# A nanobody against a periplasmic protein from Nautilia

The target was a periplasmic protein from Nautilia, possibly a single domain of it: MKKIFSLSILVIFAFAFNVNQTYTCETLGLSFKENNKTYNIPNNEKTKAQLQKTLKALYAVKIKPQDKSLVIYVDNKSDTLDFVKMVDNKVPLYKTKASDLFILTDPKSSQIGISIPAQKMIIYYQCK

The starting nanobody, numbered sequentially rather than by an antibody scheme, was: QVQLAETGGGLVQPGGARTLSCAASESIEDFIFIGWYRQAPGKPRELVAEISSDGRTKYGDSLKGRFTISRDNAANTVNLQMNNLAPEDTALYYCNARTIVDLRLQHYWGQGTQVTVSS

Computed backbone of the complex, before any changes:
């Protein structure tokens, strides 16, 4: 049966985020809006030290997707975010119960964003 | 408290050149953006030039390559070279620095230095 050979290939290509798997995510940078302009600070060799100082524990995080929730780990502390909705029918949105933080996940790119709406700021991450 | 101090202003003839310098009380490497704004009488403050922590530059739309921003990490200054000055460049020039503290954007402003292009 050809499906047994295809199953291994499907596992490799079918899921960017597997339920109950812990992923390590390092920042790609952050963006913010000011006066209707978007500013970006990418993570590269020239900005890394500044981003580490600015973001502190949020420079690198871990996530563990679950069936209807997402666990985030920051500096060995964890919080569980509840699934809210799909944004544009493609991007899962998660929210904490007690704070104004949102997490967007993008399974196709294995990226996440931590949105801080009060500051008009998003921190982007690449996960693996 | 961050302090920014501008120098280099003054009277200049049309077609002339001038270099403005901004000294900071903290390392300029700690700012995500640092640069220059200007304000002419009766007009809003506008971007002249800014440089990011990774060296990317942005200029105001009307400057047409006459102005060059650079930073000198050893002197802890950000400099604005202004060439081919015209009466329209007469303004109060401010240093501005931006950083993020506790996930909040912070702005710091200098007192400003006057550049006057005589007709």
């Amino acid at each position: 049966m050809k499906k047994i050979f295809s199953l291994s290939i499907l596992v490799i290509f079918a899921f960017a985020f597997n339920v109950n798997q812990t992923y390590t995510c390092e920042t790609l940078g952050l963006s913010f809006k000011e006066n209707n302009k978007t500013y970006n600070i990418p993570n590269n060799e020239k900005t890394k030290a500044q981003l580490q100082k600015t973001l502190k524990a949020l420079y690198a995080v871990k996530i563990k997707p679950q069936d209807k929730s997402l666990v985030i780990y920051v500096d060995n502390k964890s919080d569980t975010l509840d699934f809210v909705k799909m944004v544009d029918n493609k991007v899962p949105l998660y929210k904490t119960k007690a704070s104004d933080l949102f997490i967007l996940t993008d399974p196709k790119s294995s990226q996440i964003g931590i949105s801080i709406p009060a500051q008009k700021m998003i921190i982007y991450y690449q996960c693996k | 408290q961050v302090q920014l101090a501008e120098t280099g202003g003054g009277l200049v003839q049309p077609g002339g050149a001038r270099t403005l310098s901004c000294a900071a009380s903290e390392s300029i490497e700690d700012f995500i953006f640092i640069g220059w704004y200007r304000q002419a009488p009766g007009k809003p403050r506008e971007l002249v030039a800014e440089i990011s922590s990774d060296g990317r530059t942005k200029y105001g739309d009307s400057l047409k390559g006459r102005f060059t921003i650079s930073r000198d990490n050893a002197a802890n200054t950000v400099n604005l070279q202004m060439n081919n000055l015209a009466p329209e460049d007469t303004a109060l020039y401010y240093c501005n620095a931006r950083t993020i503290v506790d996930l909040r954007l912070q702005h710091y402003w200098g007192q400003g230095t006057q550049v006057t292009v005589s007709s």

None of these binders was made or assayed; all structures and binding effects are predictions.

## CDR2 and CDR3

The first step combined R56S in CDR2 with R98K in CDR3, and predicted affinity for the target fell relative to the parent, the best design so far. Neither the starting design nor the variant could be placed reliably on the target, so no contact explained the result.

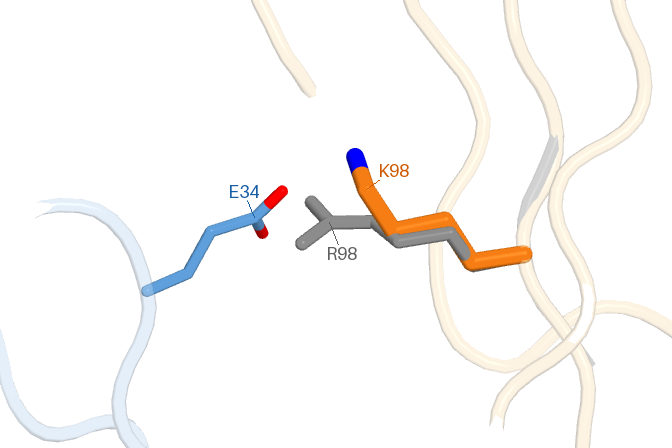
Overlay of R98K near target Glu34, with the old side chain in gray, the new one in orange and the target in blue. Here and below, any dashes link polar atoms that lie close in one sampled model; only those that persist from model to model count as bonds in the text.

The S53F and L103F variant was set against the same parent, and its modelled binding was inferior. Both replacements introduced aromatic bulk, but without a dependable pose their effects could not be traced.

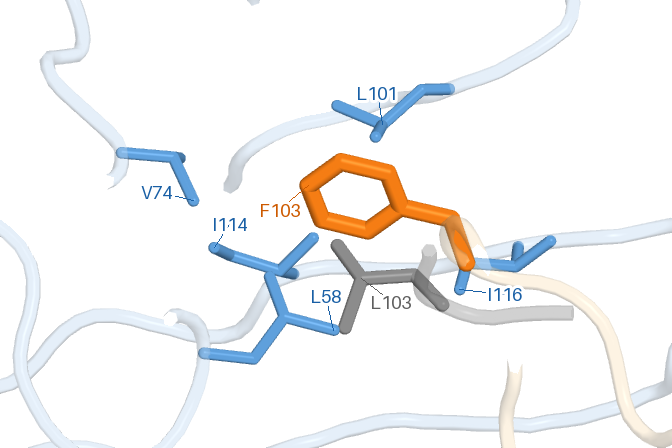
Overlay of L103F near target Leu58, Ile114 and Ile116.

L105P in CDR3 rendered the binder less potent in the prediction. Proline restricts the backbone and removes an amide hydrogen, but the binding mode was too uncertain to show whether either mattered.

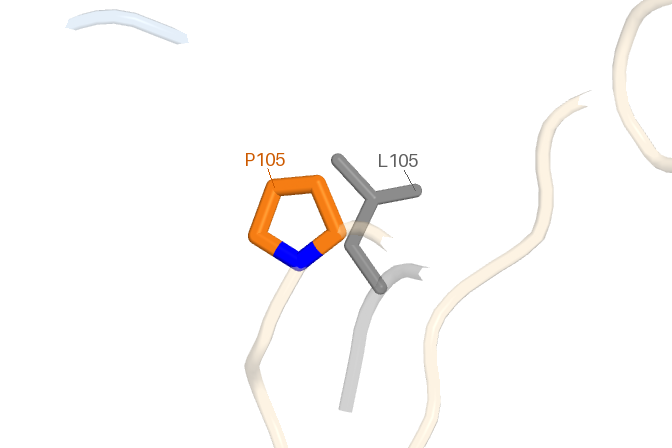
Overlay of L105P, with no target residue near enough to be drawn.

L105F, at the same position, was expected to lower affinity. The larger side chain also left the placement unresolved, and the starting design remained the parent.

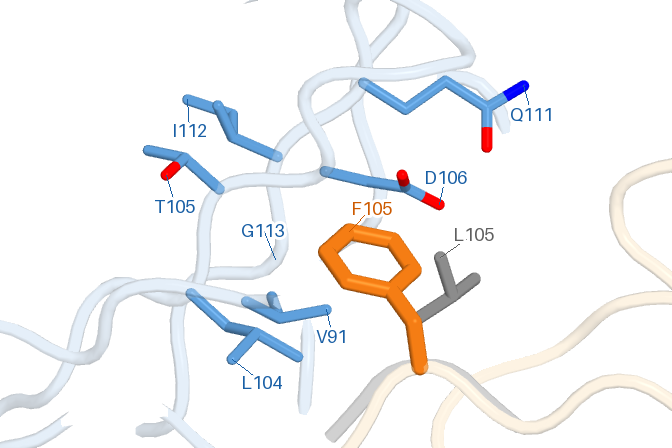
Overlay of L105F near target Val91, Leu104 and Ile112.

R98K alone likely gave a better binder than the parent. A well-defined pose emerged, in which binder Lys98 formed a salt bridge with target Glu34 and lay against target Tyr39. Lysine keeps the positive charge of arginine on a slimmer tip, which may have fitted better beside these strand residues. The result also implicated R56S in the first step's loss. R98K was carried forward.

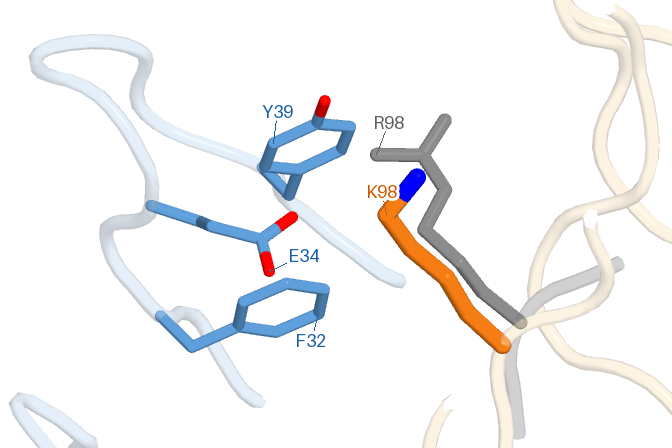
R98K beside target Phe32, Glu34 and Tyr39.

## CDR1 and the neighbouring loops

The E29Y and F33I variant, set against the new parent, was a far weaker binder in the model, with no reliable pose. In the parent, binder Glu29 had made a backbone hydrogen bond to target Gln50, and binder Phe33 had rested on target Tyr39. A branched isoleucine may have been a poor substitute for that ring, although E29Y could also have been responsible.

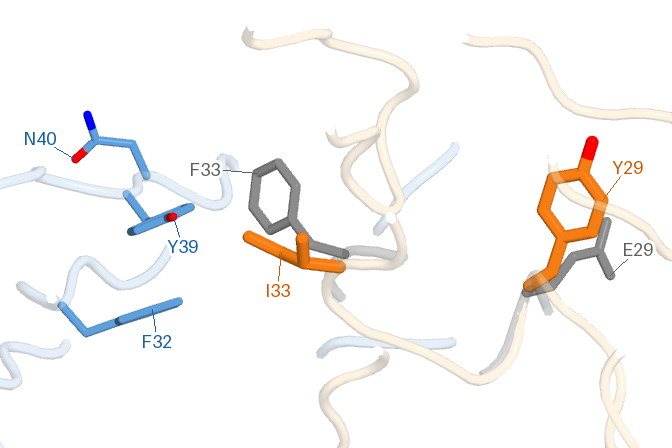
Overlay of F33I and E29Y, with target Phe32, Tyr39 and Asn40.

For the I32V and F33Y variant, predicted affinity rose sharply. Binder Val32 kept isoleucine's contacts with target Phe32 and Ile41 but no longer reached target Gln50, while binder Tyr33 preserved the ring contact with target Tyr39. Elsewhere, binder Leu105 gained a backbone hydrogen bond to target Gln119. The smaller side chain and the added hydroxyl may have let the loops settle more closely, but their contributions could not be separated. Both replacements were retained.

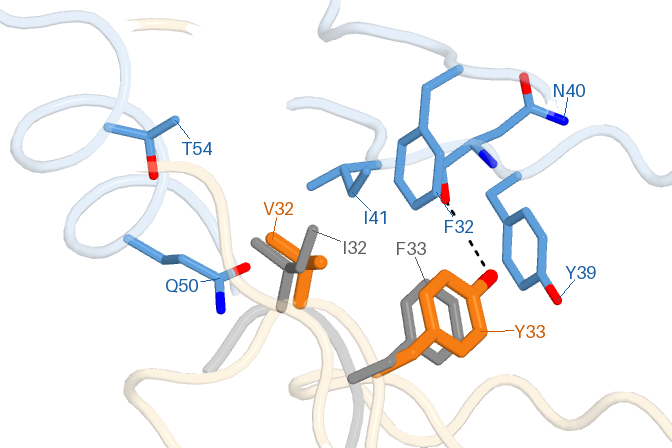
I32V and F33Y among target Phe32, Tyr39, Asn40, Ile41 and Gln50.

The K58E variant, altered in CDR2, was indistinguishable from the parent in computed binding. Binder Lys58 had hydrogen-bonded to the backbone of target Thr38 and touched target Tyr39; Glu58 instead packed against target Lys37 and formed a salt bridge with it. Binder Glu50 also paired with that lysine, while binder Leu47 lost contact with it. The gains and losses apparently balanced, and the parent was kept.

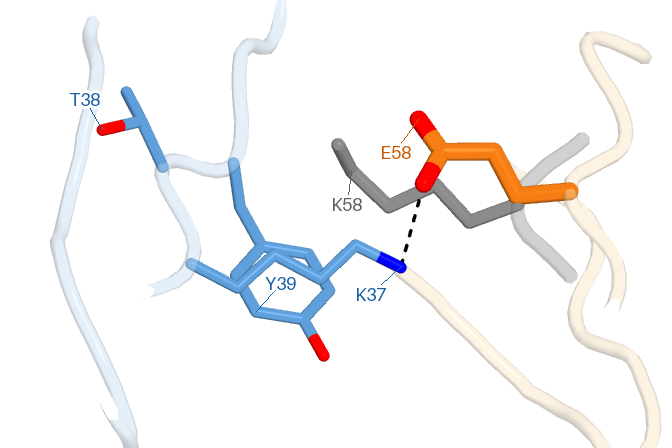
K58E beside target Lys37, Thr38 and Tyr39.

D30N with V32F rendered the binder much less potent in the prediction, and its placement became uncertain. Binder Asp30 had formed a salt bridge with Lys53 on a target helix, which neutral asparagine could not reproduce. Phenylalanine also added bulk where valine had met target Phe32 and Ile41. Either replacement might have caused the loss.

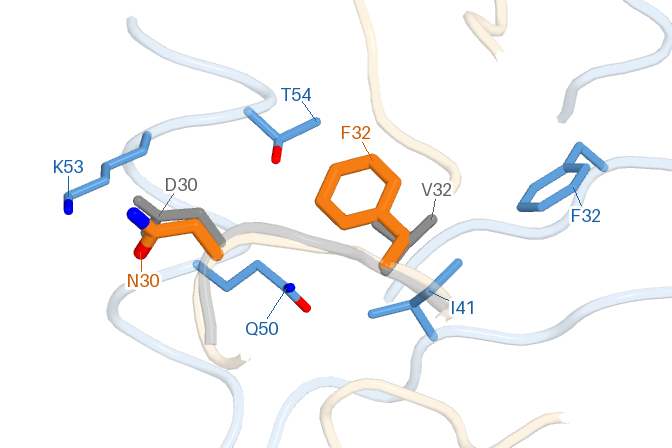
Overlay of V32F and D30N near target Phe32, Ile41, Gln50 and Lys53.

L105F, tried again on this parent, was expected to lower affinity greatly. Binder Leu105 had packed against target Phe32 while its backbone bonded to target Gln119, whereas the variant had no trustworthy pose. The larger, rigid ring was probably difficult to accommodate there.

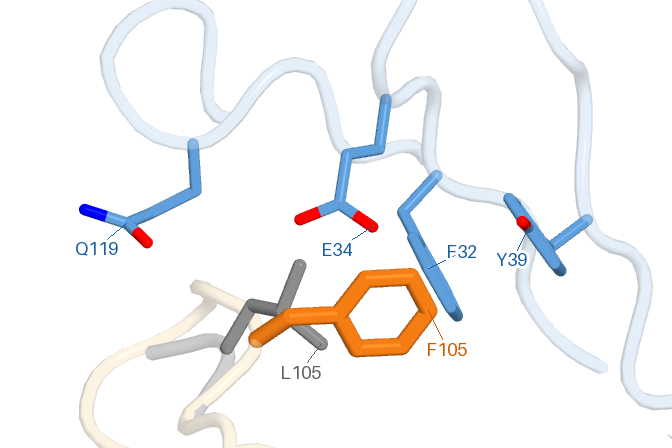
Overlay of L105F near target Phe32, Glu34, Tyr39 and Gln119.

V32F with V101I gave a binder likely on par with the parent. The new ring kept contact with target Ile41 and reached target Gln50, Leu51 and Thr54, but both it and binder Ile100 lost touch with target Phe32. Binder position 101 made no lasting contact as either valine or isoleucine. Because phenylalanine was tolerated here, D30N became the likelier cause of the earlier loss, though it was never tried alone. The parent was unchanged.

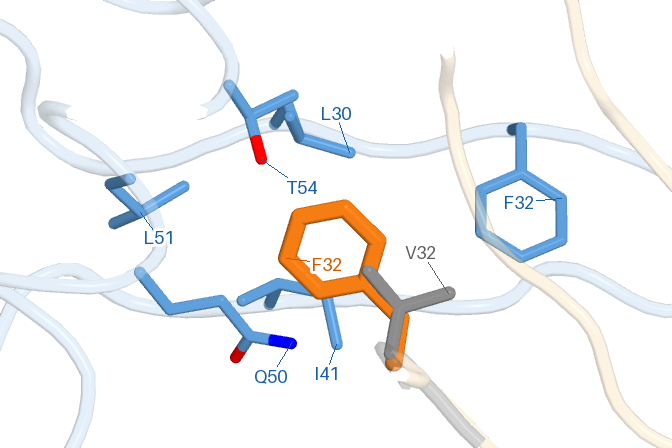
V32F among target Phe32, Ile41, Gln50, Leu51 and Thr54.

The F31L and Y33T variant was predicted to be a far weaker binder than the parent and could not be positioned reliably. Binder Phe31 had bonded to target Gln50 through its backbone, which leucine could in principle also do. Threonine, however, could hardly reproduce the packing of binder Tyr33 on target Tyr39. As with F33I, this suggested a need for a ring at position 33, although neither replacement was isolated.

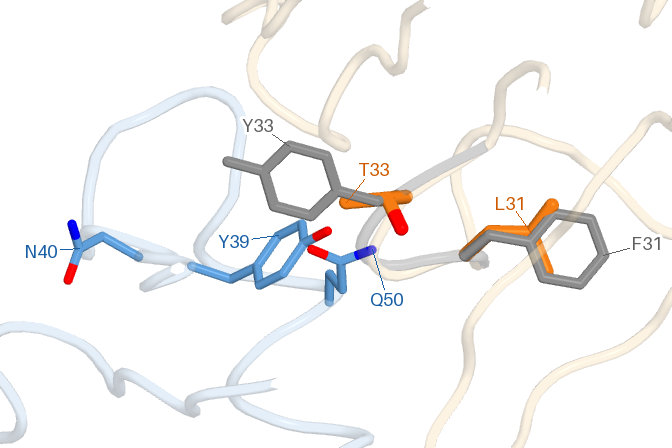
Overlay of Y33T and F31L near target Tyr39, Asn40 and Gln50.

## The CDR3 and CDR2 edges of the interface

For the L105P and H107S variant, predicted affinity rose. Binder Pro105 gave up leucine's backbone hydrogen bond to target Gln119 but packed against both that residue and target Phe32. Binder His107 had hydrogen-bonded to target Glu34, which Ser107 only grazed. Elsewhere, binder Leu103 gained contact with target Met121, and binder Glu50 exchanged its contacts with target Tyr39 for a salt bridge to target Lys37, which now also lay near binder Lys58.

Proline may have held CDR3 in a shape suited to this hydrophobic surface. Since L105P alone had been unfavorable in the starting design, any benefit presumably depended on H107S or the intervening replacements. Both were carried forward.

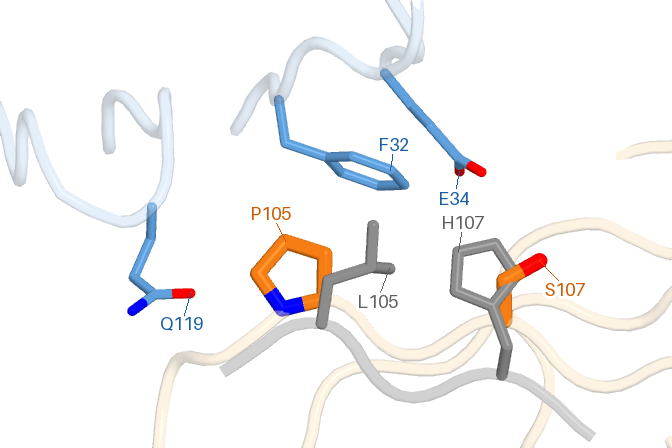
L105P and H107S beside target Phe32, Glu34 and Gln119.

The K58E variant was set against this parent, and its modelled binding was again indistinguishable. Binder Glu58 turned the like-charge pairing with target Lys37 into a salt bridge, yet brought no net gain, perhaps because water competes well for such charges. Lysine was kept.

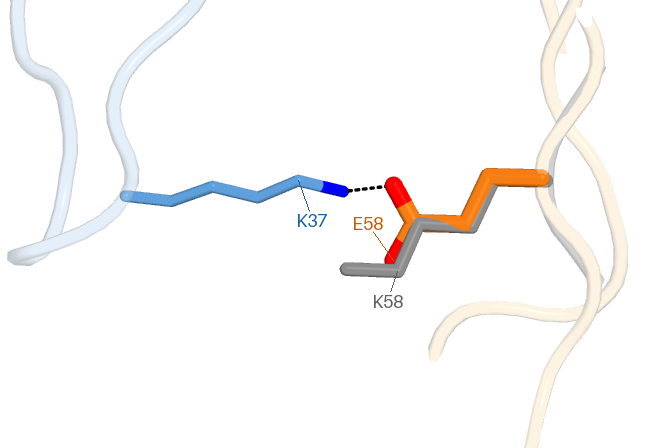
K58E beside target Lys37.

D54N in CDR2 rendered the binder less potent in the prediction. Asparagine kept the hydrogen bond to target Asn44 but touched target Pro42 in place of Lys46 and Thr47. Binder Arg56 also lost its hydrogen bond to the backbone of target Asn40. The negative charge may have helped hold the loop near target Lys46, so Asp54 stayed.

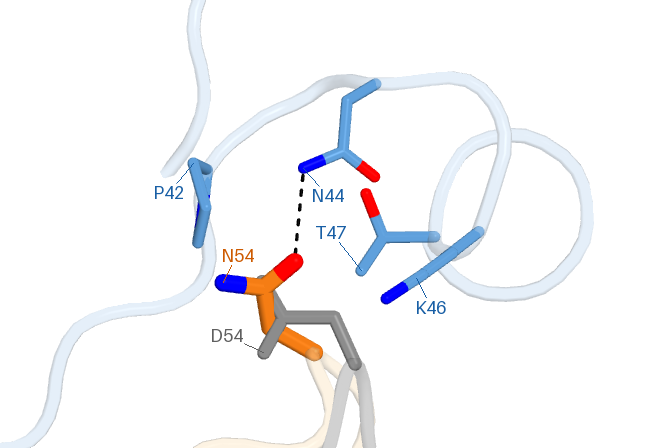
D54N among target Pro42, Asn44, Lys46 and Thr47.

## What the target favors

The best design carried I32V, F33Y, R98K, L105P and H107S. It had a well-defined modelled interface and was predicted to bind far better than the starting nanobody.

Its sequence was: QVQLAETGGGLVQPGGARTLSCAASESIEDFVYIGWYRQAPGKPRELVAEISSDGRTKYGDSLKGRFTISRDNAANTVNLQMNNLAPEDTALYYCNAKTIVDLRPQSYWGQGTQVTVSS

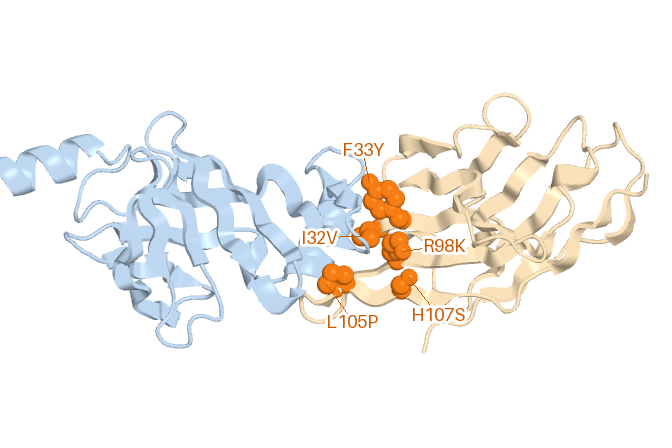
The whole final complex, with the target in pale blue, the binder in pale orange and side chains that differ from the start as orange spheres.

The predictions favored nonpolar cover for the target's strands. Binder Val32 met target Phe32 and Ile41, while binder Ile100, Leu103 and Pro105 together covered a patch including target Leu30, Phe32, Leu58, Ile116 and Met121. An aromatic residue appeared to suit binder position 33, where tyrosine lay on target Tyr39 and hydrogen-bonded to the backbone of target Asn40.

Polar contacts surrounded this core. The models favored lysine at binder position 98, opposite target Glu34, and aspartate at position 54, near target Asn44 and Lys46. Less directly, they supported keeping binder Asp30 for target Lys53 and binder Arg56 for the backbone of target Asn40. Target Gln50 was held by the CDR1 backbone and binder Ser53.

The predictions argued against phenylalanine at binder position 105, neutralizing binder Asp54 and, more tentatively, removing the ring at position 33 or the charge at position 30. Binder position 58 accepted either charge, so an added salt bridge to target Lys37 did not in itself improve predicted binding.